Designing a minibinder against glutathione transferase FosA

A proline sits just past the end of a strand in the bacterial enzyme FosA, its ring offering a small nonpolar surface between an arginine and a histidine. This stretch is the site for an 88-residue minibinder. All structures and binding outcomes here are computed predictions, not measurements.

Target sequence: MLPPVSVQRVLETCLYVDDLDQAEKFYSDLFGFELYGKQKERHVFFHCGEGMLLLFNARETQKANHGFPPHGATGPMHVAFEVDESLIPAWKERLNQKGISIEQEIIRPHGGHSIYFRDPSGNSIELATASLWKAQKKNLQLT

Starting binder: SKAKKRIEKILKKLRKLEKKYPDKMKVEYDPEYGTLEVGLKAPNGATITVIELLPGFSEKEQAELIFLTLKMVKKKLKEILEEEKKQQ

Predicted complex (target, then binder):
């Protein structure tokens, strides 16, 4: 019998972006993420809660470089950031003020709320409430 | 049953709204898979989806969830109509 193993959480999420400087400005201005570090033409790394958001230039990460396995992809990717449900109206106003169009909004009247938009590289960004994934059980309050 | 009759009444109200606003609203109710989905079209082109996943709820609870869906749809539809009016 093998010893038990487990994973605690997703530690990091990566996105490939077309222009690292443009993406750095977008995520910093919109979210206020703290910069961990960056390497010109290769990556920008941000702190995000207890984890990391890693922005990469796929053309550079696909090269065989010093001690790291290559990776990279083309096409739009997706990430969701958890937000407080009470702040959704403020997030919508912030997106509007920055000229960022909301592509879709998902509302579960019993619990759960998401809004979707695009980053400058066309990645699908979602702001979502934790209740979206936890609203399976009865939280119904009869009114 | 009483709960089924209530569900039918609420769905009828949703279908009536759909018929009145066919370019802004679409109702999909799938009792086999237990979903009620109402898609709304915002003036900026965004899609607003109000959705309930009904499995695991009693018929009485499903009626309440479907009622909450109607309330949310009416609220969002009103907002859409007011925003459209401001753009005209």
């Amino acid at each position: 019998m093998l010893p038990p193993v487990s994973v605690q959480r997703v530690l990091e999420t990566c996105l490939y972006v077309d222009d690292l400087d443009q993406a750095e400005k977008f995520y910093s201005d919109l979210f206020g993420f703290e910069l961990y570090g960056k390497q010109k033409e290769r990556h920008v790394f941000f702190h995000c809660g207890e984890g990391m958001l890693l922005l990469f230039n796929a053309r550079e990460t696909q090269k065989a470089n010093h001690g790291f396995p290559p990776h990279g992809a083309t096409g739009p990717m997706h990430v969701a950031f958890e937000v407080d449900e009470s702040l959704i109206p403020a997030w919508k106003e912030r997106l509007n003020q920055k000229g960022i169009s909301i592509e879709q909004e998902i509302i579960r009247p019993h619990g759960g709320h998401s809004i979707y938009f695009r980053d400058p590289s066309g990645n699908s960004i979602e702001l979502a409430t934790a209740s979206l994934w936890k609203a399976q059980k009865k939280n119904l309050q009869l009114t | 049953s009483k709960a089924k009759k209530r569900i039918e009444k609420i769905l009828k109200k949703l279908r009536k709204l759909e018929k009145k606003y066919p370019d802004k609203m679409k109702v999909e109710y799938d009792p086999e898979y237990g979903t009620l989905e109402v898609g709304l079209k915002a003036p900026n082109g965004a899609t607003i989806t109000v959705i309930e996943l009904l499995p695991g709820f009693s018929e009485k609870e499903q009626a309440e969830l479907i009622f909450l869906t109607l309330k949310m749809v009416k609220k969002k539809l009103k907002e859409i109509l007011e925003e459209e009016k401001k753009q005209q």

The binder's third strand pairs with the target's strand through backbone hydrogen bonds from Thr47, Thr49 and Ile51 to target Glu103, Glu105 and Ile107. Binder Val50 and Glu52 rest on the proline, Pro109, while the second helix reaches target Ile107, His110 and Leu140. Every substitution is in the binder, and each trial is compared with the parent, the best design so far.

In trial 1, the Glu64Arg/Leu68Phe mutant is predicted to bind less avidly than the parent. In the parent's second helix, Glu64 has no lasting target contact and Leu68 grazes target Pro109. The mutant cannot be placed reliably, so the contacts cannot explain the loss.

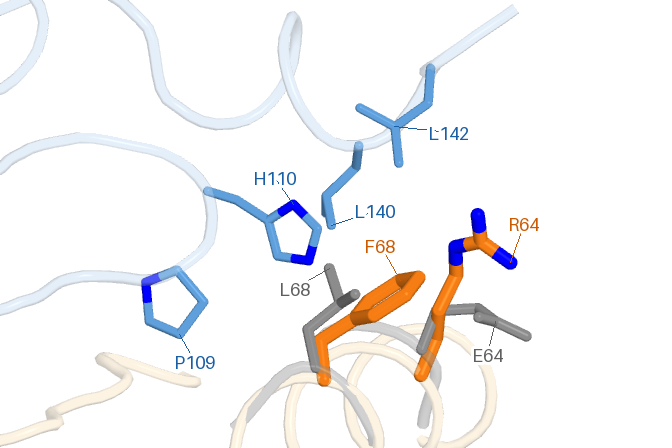
Glu64Arg/Leu68Phe near target Pro109, His110, Leu140 and Leu142, with old side chains gray, new ones orange and target residues blue. The close-ups each come from a single predicted structure, whose polar contacts are dashed; the discussion ignores those that don't recur across predictions.

In trial 2, Leu68Tyr/Met72Leu pushes predicted binding sharply downward. Met72, a helical turn beyond Leu68, lies against target Ile107 in the parent. A bulky ring and a shorter, branched side chain may fit this surface poorly, but no dependable complex emerges to show it.

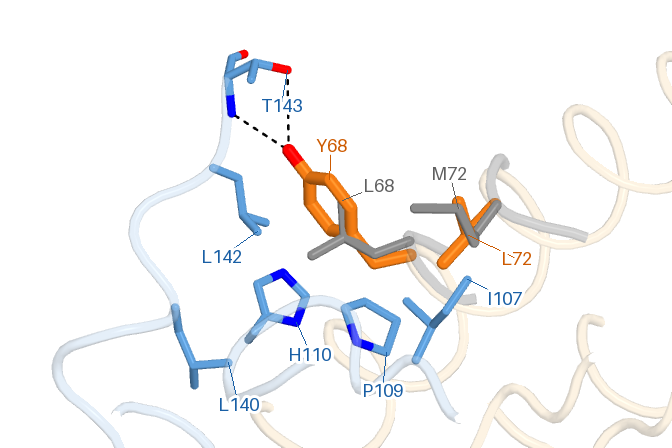
Leu68Tyr/Met72Leu beside target Ile107, Pro109 and His110.

In trial 3, Thr35Val/Ile51Glu is expected to strengthen the complex. Position 35, in the second strand, stays clear of the target. Ile51 offered only backbone pairing with target Ile107; Glu51 keeps this, lies against target Ile106 and Arg108, and forms a salt bridge with the arginine. That charge pairing is the likely benefit, although it is not tested alone. This design becomes the parent.

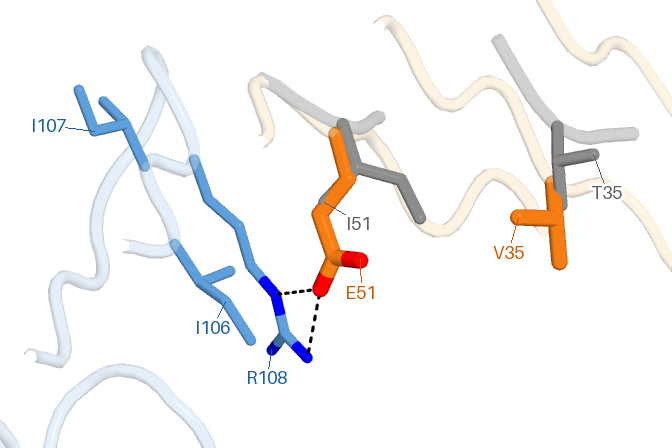
Thr35Val/Ile51Glu with target Ile106, Ile107 and Arg108.

In trial 4, the Glu51Gln/Glu64Gly mutant is predicted to bind far less avidly. Gln51 keeps the packing and backbone pairing but replaces the salt bridge to target Arg108 with a hydrogen bond. Gly64 nearly loses target Leu142, which Glu64 touches in this parent, and binder Gly56 and Met72 let go of target Lys137 and Ile107, respectively. Either the missing charge or a helix loosened by glycine could be responsible.

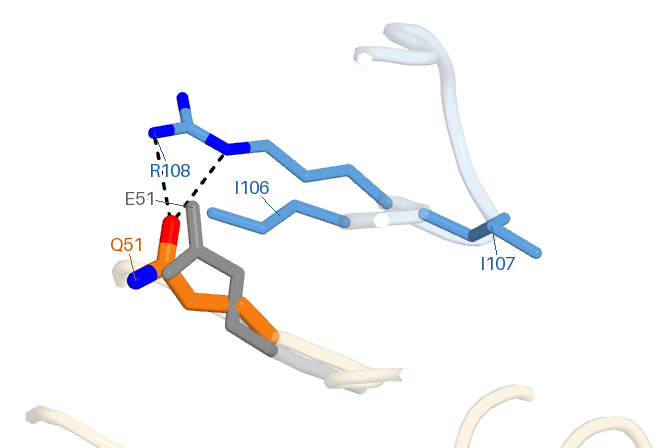
Glu51Gln with target Ile106, Ile107 and Arg108.

In trial 5, Thr69Tyr pushes predicted binding steeply downward. Thr69, in the second helix, only brushes target Pro109. The mutant has no trustworthy placement, but this lone substitution suggests there is too little room for an aromatic ring.

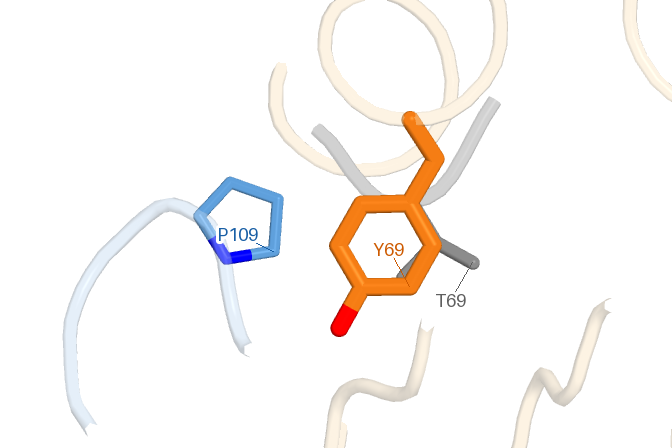
Thr69Tyr beside target Pro109.

In trial 6, Glu61Val/Leu68Lys is expected to weaken the complex greatly. The parent's Glu61, in the second helix, forms a salt bridge with target Lys137 and touches Leu142. Valine cannot make that bridge, and Lys68 would bring charge near the target's proline. Both are plausible costs, though the mutant's position is uncertain.

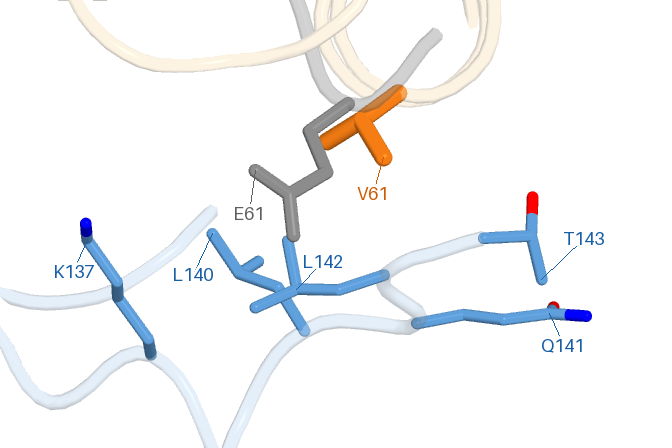
Glu61Val near target Lys137, Leu140 and Leu142.

In trial 7, the Glu52Lys/Leu53Phe mutant is predicted to bind much less avidly. In the parent's third strand, Glu52 hydrogen bonds to target His110 and Leu53 leans on target Arg108. Lysine cannot accept that hydrogen bond and might be repelled by the arginine, but without a reliable complex its effect cannot be separated from the phenylalanine's.

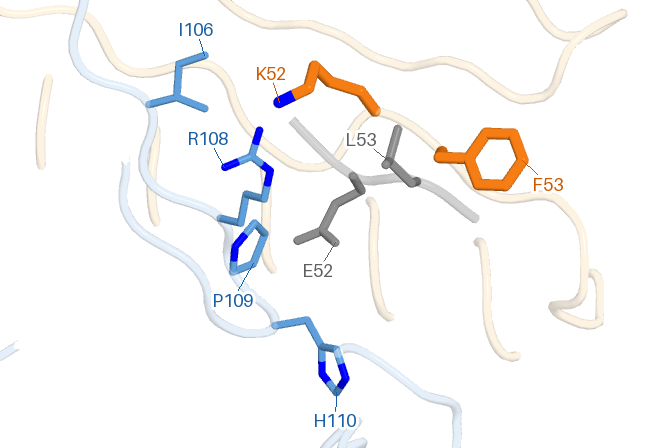
Glu52Lys/Leu53Phe near target Arg108, Pro109 and His110.

In trial 8, Thr49Val/Glu52Tyr/Glu61Trp/Met72Trp pushes predicted binding far downward. Valine lacks the hydroxyl with which Thr49 can hydrogen bond to target Gln104. Large rings replace the binder's partners for target His110, Lys137 and the Ile107–Pro109 surface. No convincing arrangement results, and no single change can be blamed.

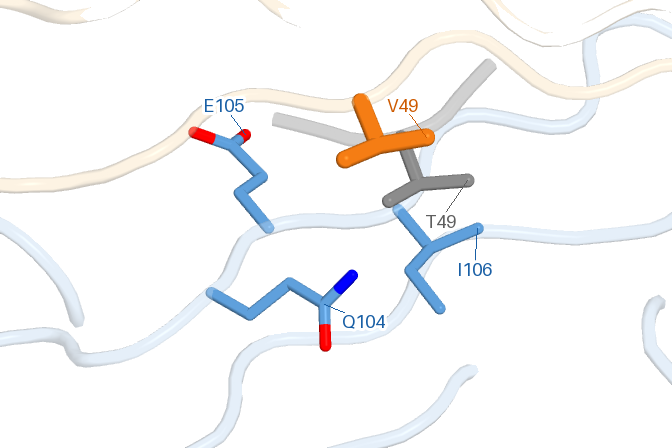
Thr49Val with target Gln104, Glu105 and Ile106.

In trial 9, Glu52Arg/Phe57Leu/Glu64Gln/Met72Glu is expected to weaken the complex severely. Position 52 again turns positive near target Arg108 and His110. The binder also gives up Phe57, a loop ring lying against target Lys137 and Leu140, and alters helix residues touching target Leu142, Ile107 and Pro109. The new contacts are too uncertain to identify a cause.

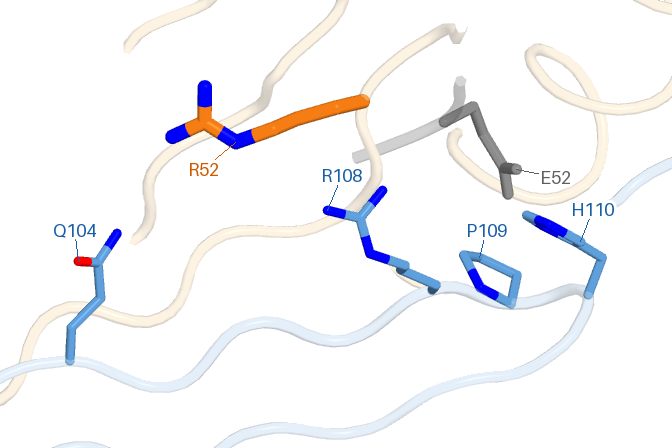
Glu52Arg near target Arg108, Pro109 and His110.

In trial 10, the Ile48Met mutant is predicted to bind less avidly. Ile48, in the pairing strand, skims target Glu105 and Ile107. Methionine settles against Ile107, but binder Thr47 loses its backbone bond to target Glu103, and Phe57 leaves target Leu140. Beta-branched residues such as isoleucine favor strands, so the local gain may come at the expense of strand pairing.

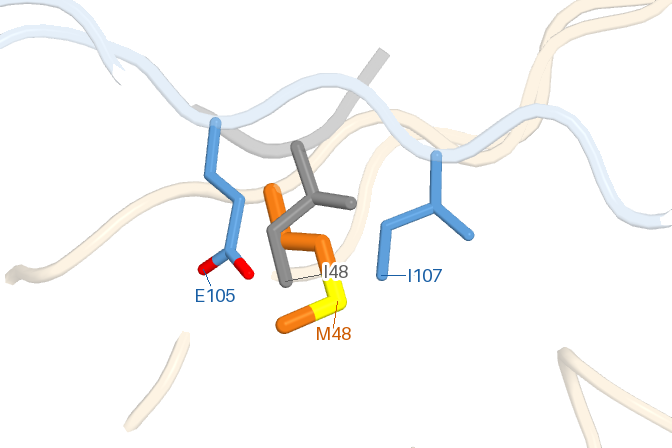
Ile48Met with target Glu105 and Ile107.

In trial 11, Ala46Gln/Phe57Gly/Leu68Tyr/Met72Pro pushes predicted binding downward. Gln46 packs against target Ile102, which alanine only grazed, Tyr68 reaches target His110, and binder Lys76 gains a salt bridge with target Glu105. However, Gly57 abandons target Lys137 and Leu140, while Pro72 loses target Ile107 and scarcely meets Pro109. Those losses, perhaps with proline distorting the helix, seem to outweigh the gains.

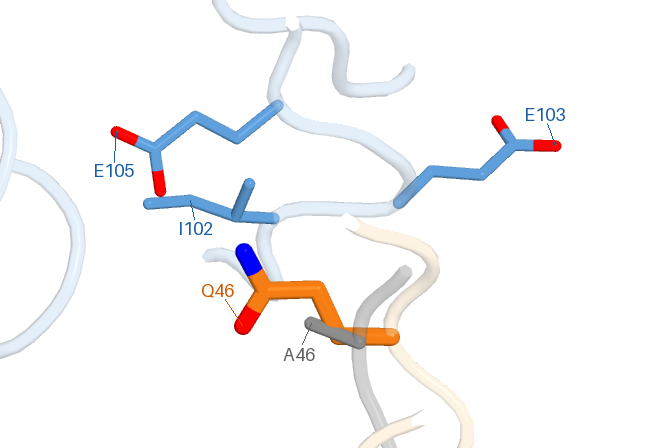
Ala46Gln with target Ile102, Glu103 and Glu105.

In trial 12, Ala46Phe/Val50Trp/Phe57Trp/Met72Phe is expected to weaken the complex drastically. Each side chain grows, including those at 50 and 72, which already meet target Pro109, and at 57, already against target Lys137 and Leu140. Crowding is a reasonable guess, but there is no credible bound structure to check.

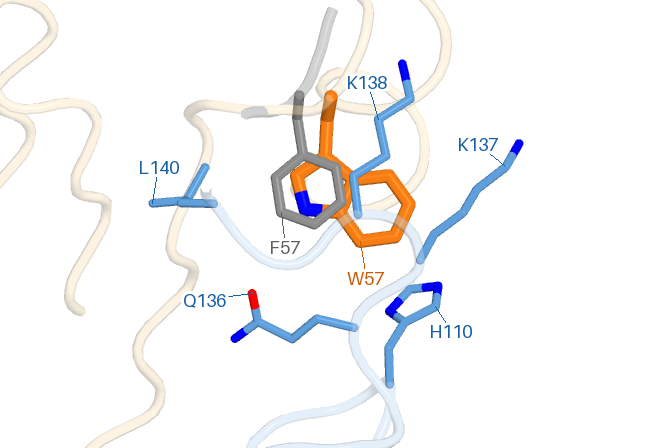
Phe57Trp near target Lys137, Lys138 and Leu140.

In trial 13, the Thr69Val mutant is predicted to bind more avidly. Valine swaps threonine's hydroxyl for a methyl, and a glancing touch on target Pro109 becomes real packing. Binder Thr49 also gains contact with target Ile106, and Glu52 with target Arg108 and the His110 backbone. Taken with Thr69Tyr, this suggests a pocket suited to something small and nonpolar. Val69 is carried forward.

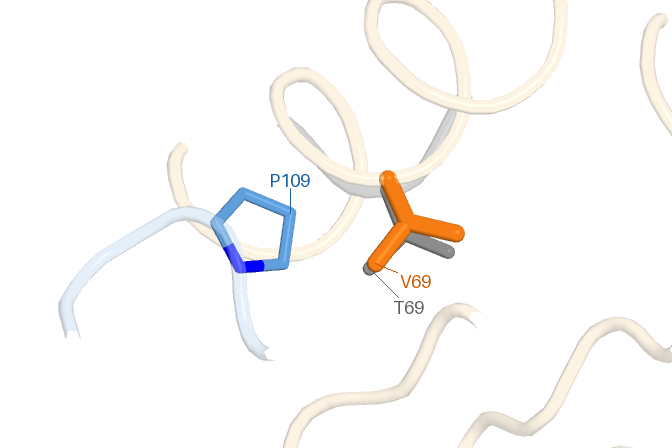
Thr69Val beside target Pro109.

In trial 14, Gly39Asn/Leu53Tyr/Pro55Lys/Lys74Glu pushes predicted binding upward. Only position 53 touches the target, with tyrosine lying against Arg108 as leucine did. Positions 39, 55 and 74 sit in the second strand, a loop and the second helix. Aromatic rings often stack well on arginine, but the contacts do not explain the gain, and binder Ile48 and Glu61 even lose touch with target Glu105 and Leu140, respectively. All four substitutions enter the parent.

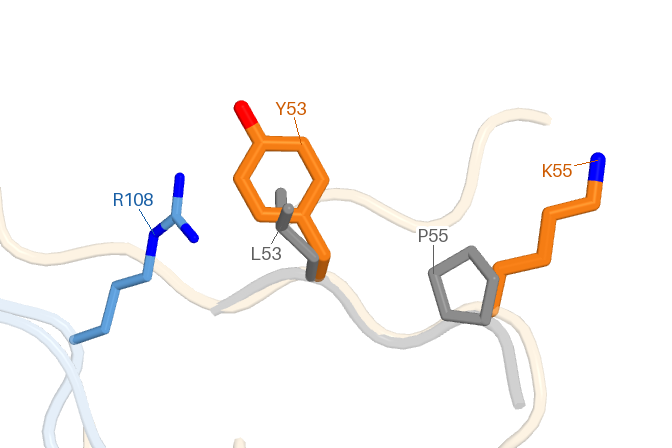
Leu53Tyr and Pro55Lys near target Arg108.

In trial 15, Met72Glu is expected to leave the complex about as strong as before. Glutamate covers target Ile107 and Pro109 as methionine did, and binder Glu61 regains target Leu140. Its methylene groups may supply enough packing while the carboxylate stays exposed. The parent keeps Met72.

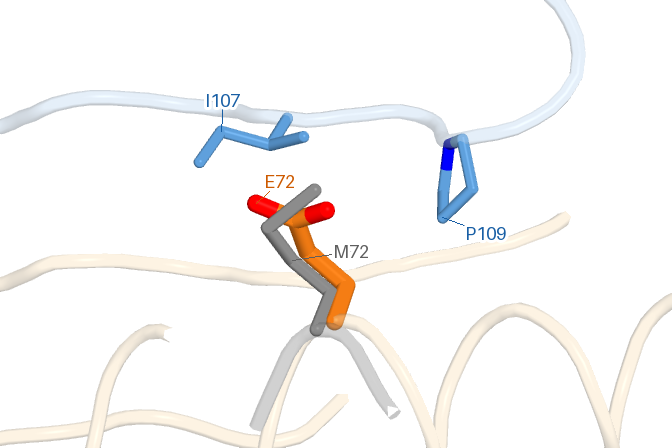
Met72Glu with target Ile107 and Pro109.

In trial 16, the Val50Leu mutant is predicted to bind far less avidly. Val50 rests on target Pro109, whereas the longer leucine meets target Ile107 instead. Both are hydrophobic, so shape appears to matter: valine suits the strand and fits against the proline ring.

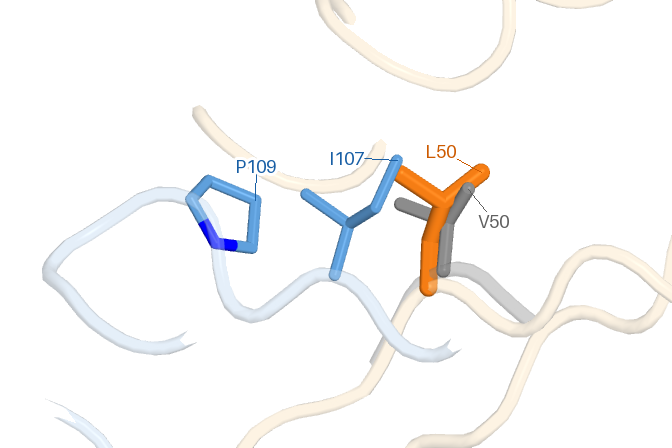
Val50Leu with target Ile107 and Pro109.

In trial 17, Glu51Lys/Leu68Ile pushes predicted binding downward. Ile68 keeps leucine's contacts with target Pro109 and His110. Lys51 retains backbone pairing with target Ile107 but loses the salt bridge to Arg108 and the packing on Ile106 and Arg108. Binder Glu52 also loses contacts with target Arg108 and His110. Charge reversal beside the arginine is the likelier cause, though it is not isolated.

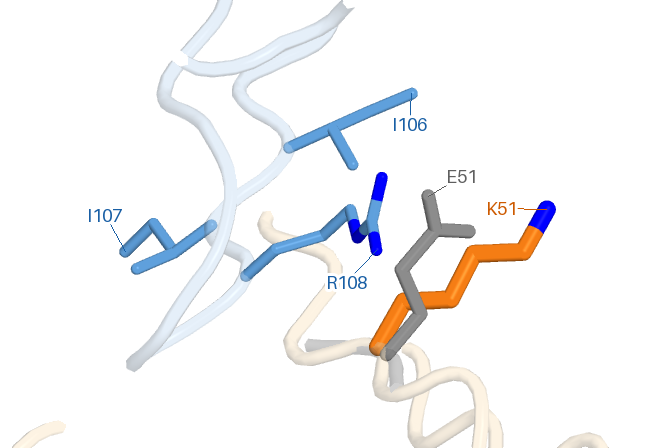
Glu51Lys with target Ile106, Ile107 and Arg108.

The best design overall comes from trial 14 and carries Thr35Val/Gly39Asn/Ile51Glu/Leu53Tyr/Pro55Lys/Thr69Val/Lys74Glu. It is predicted to bind far better than the starting binder, with a confidently modelled interface.

Final binder: SKAKKRIEKILKKLRKLEKKYPDKMKVEYDPEYGVLEVNLKAPNGATITVEEYLKGFSEKEQAELIFLVLKMVEKKLKEILEEEKKQQ

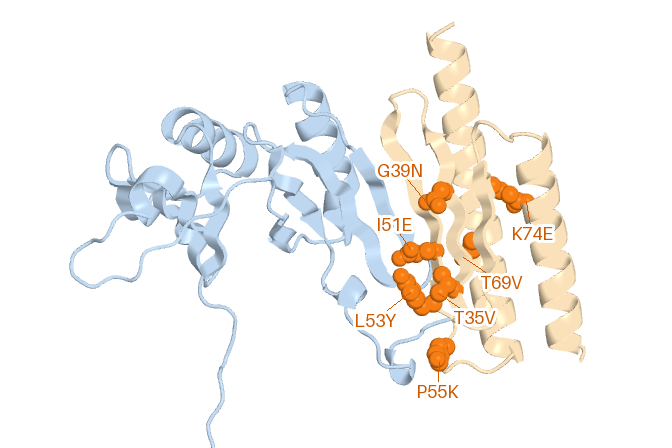
The final complex, with the target pale blue, the binder pale orange and side chains that differ from the start as orange spheres.

The predictions favor a binder that extends the target's sheet, pairing positions 47, 49 and 51 with target Glu103, Glu105 and Ile107. Along that strand they favor Ile48 over methionine and retain Thr49 for target Gln104. Target Arg108 and His110 appear to want glutamates at 51 and 52, with Tyr53 against the arginine, although these preferences come from combined substitutions.

The clearest evidence concerns target Pro109, where the predictions favor compact valines at binder positions 50 and 69. Leu65 and Leu68 cover the neighboring His110, position 72 accepts methionine or glutamate over target Ile107 and Pro109, and Phe57, Glu61 and Glu64 meet the target's tail at Lys137, Leu140 and Leu142. The predictions argue against larger side chains at 50 or 69 and, less directly, against positive charge at 51 or 52, glycine or proline in the contacting helix, and adding several bulky rings at once.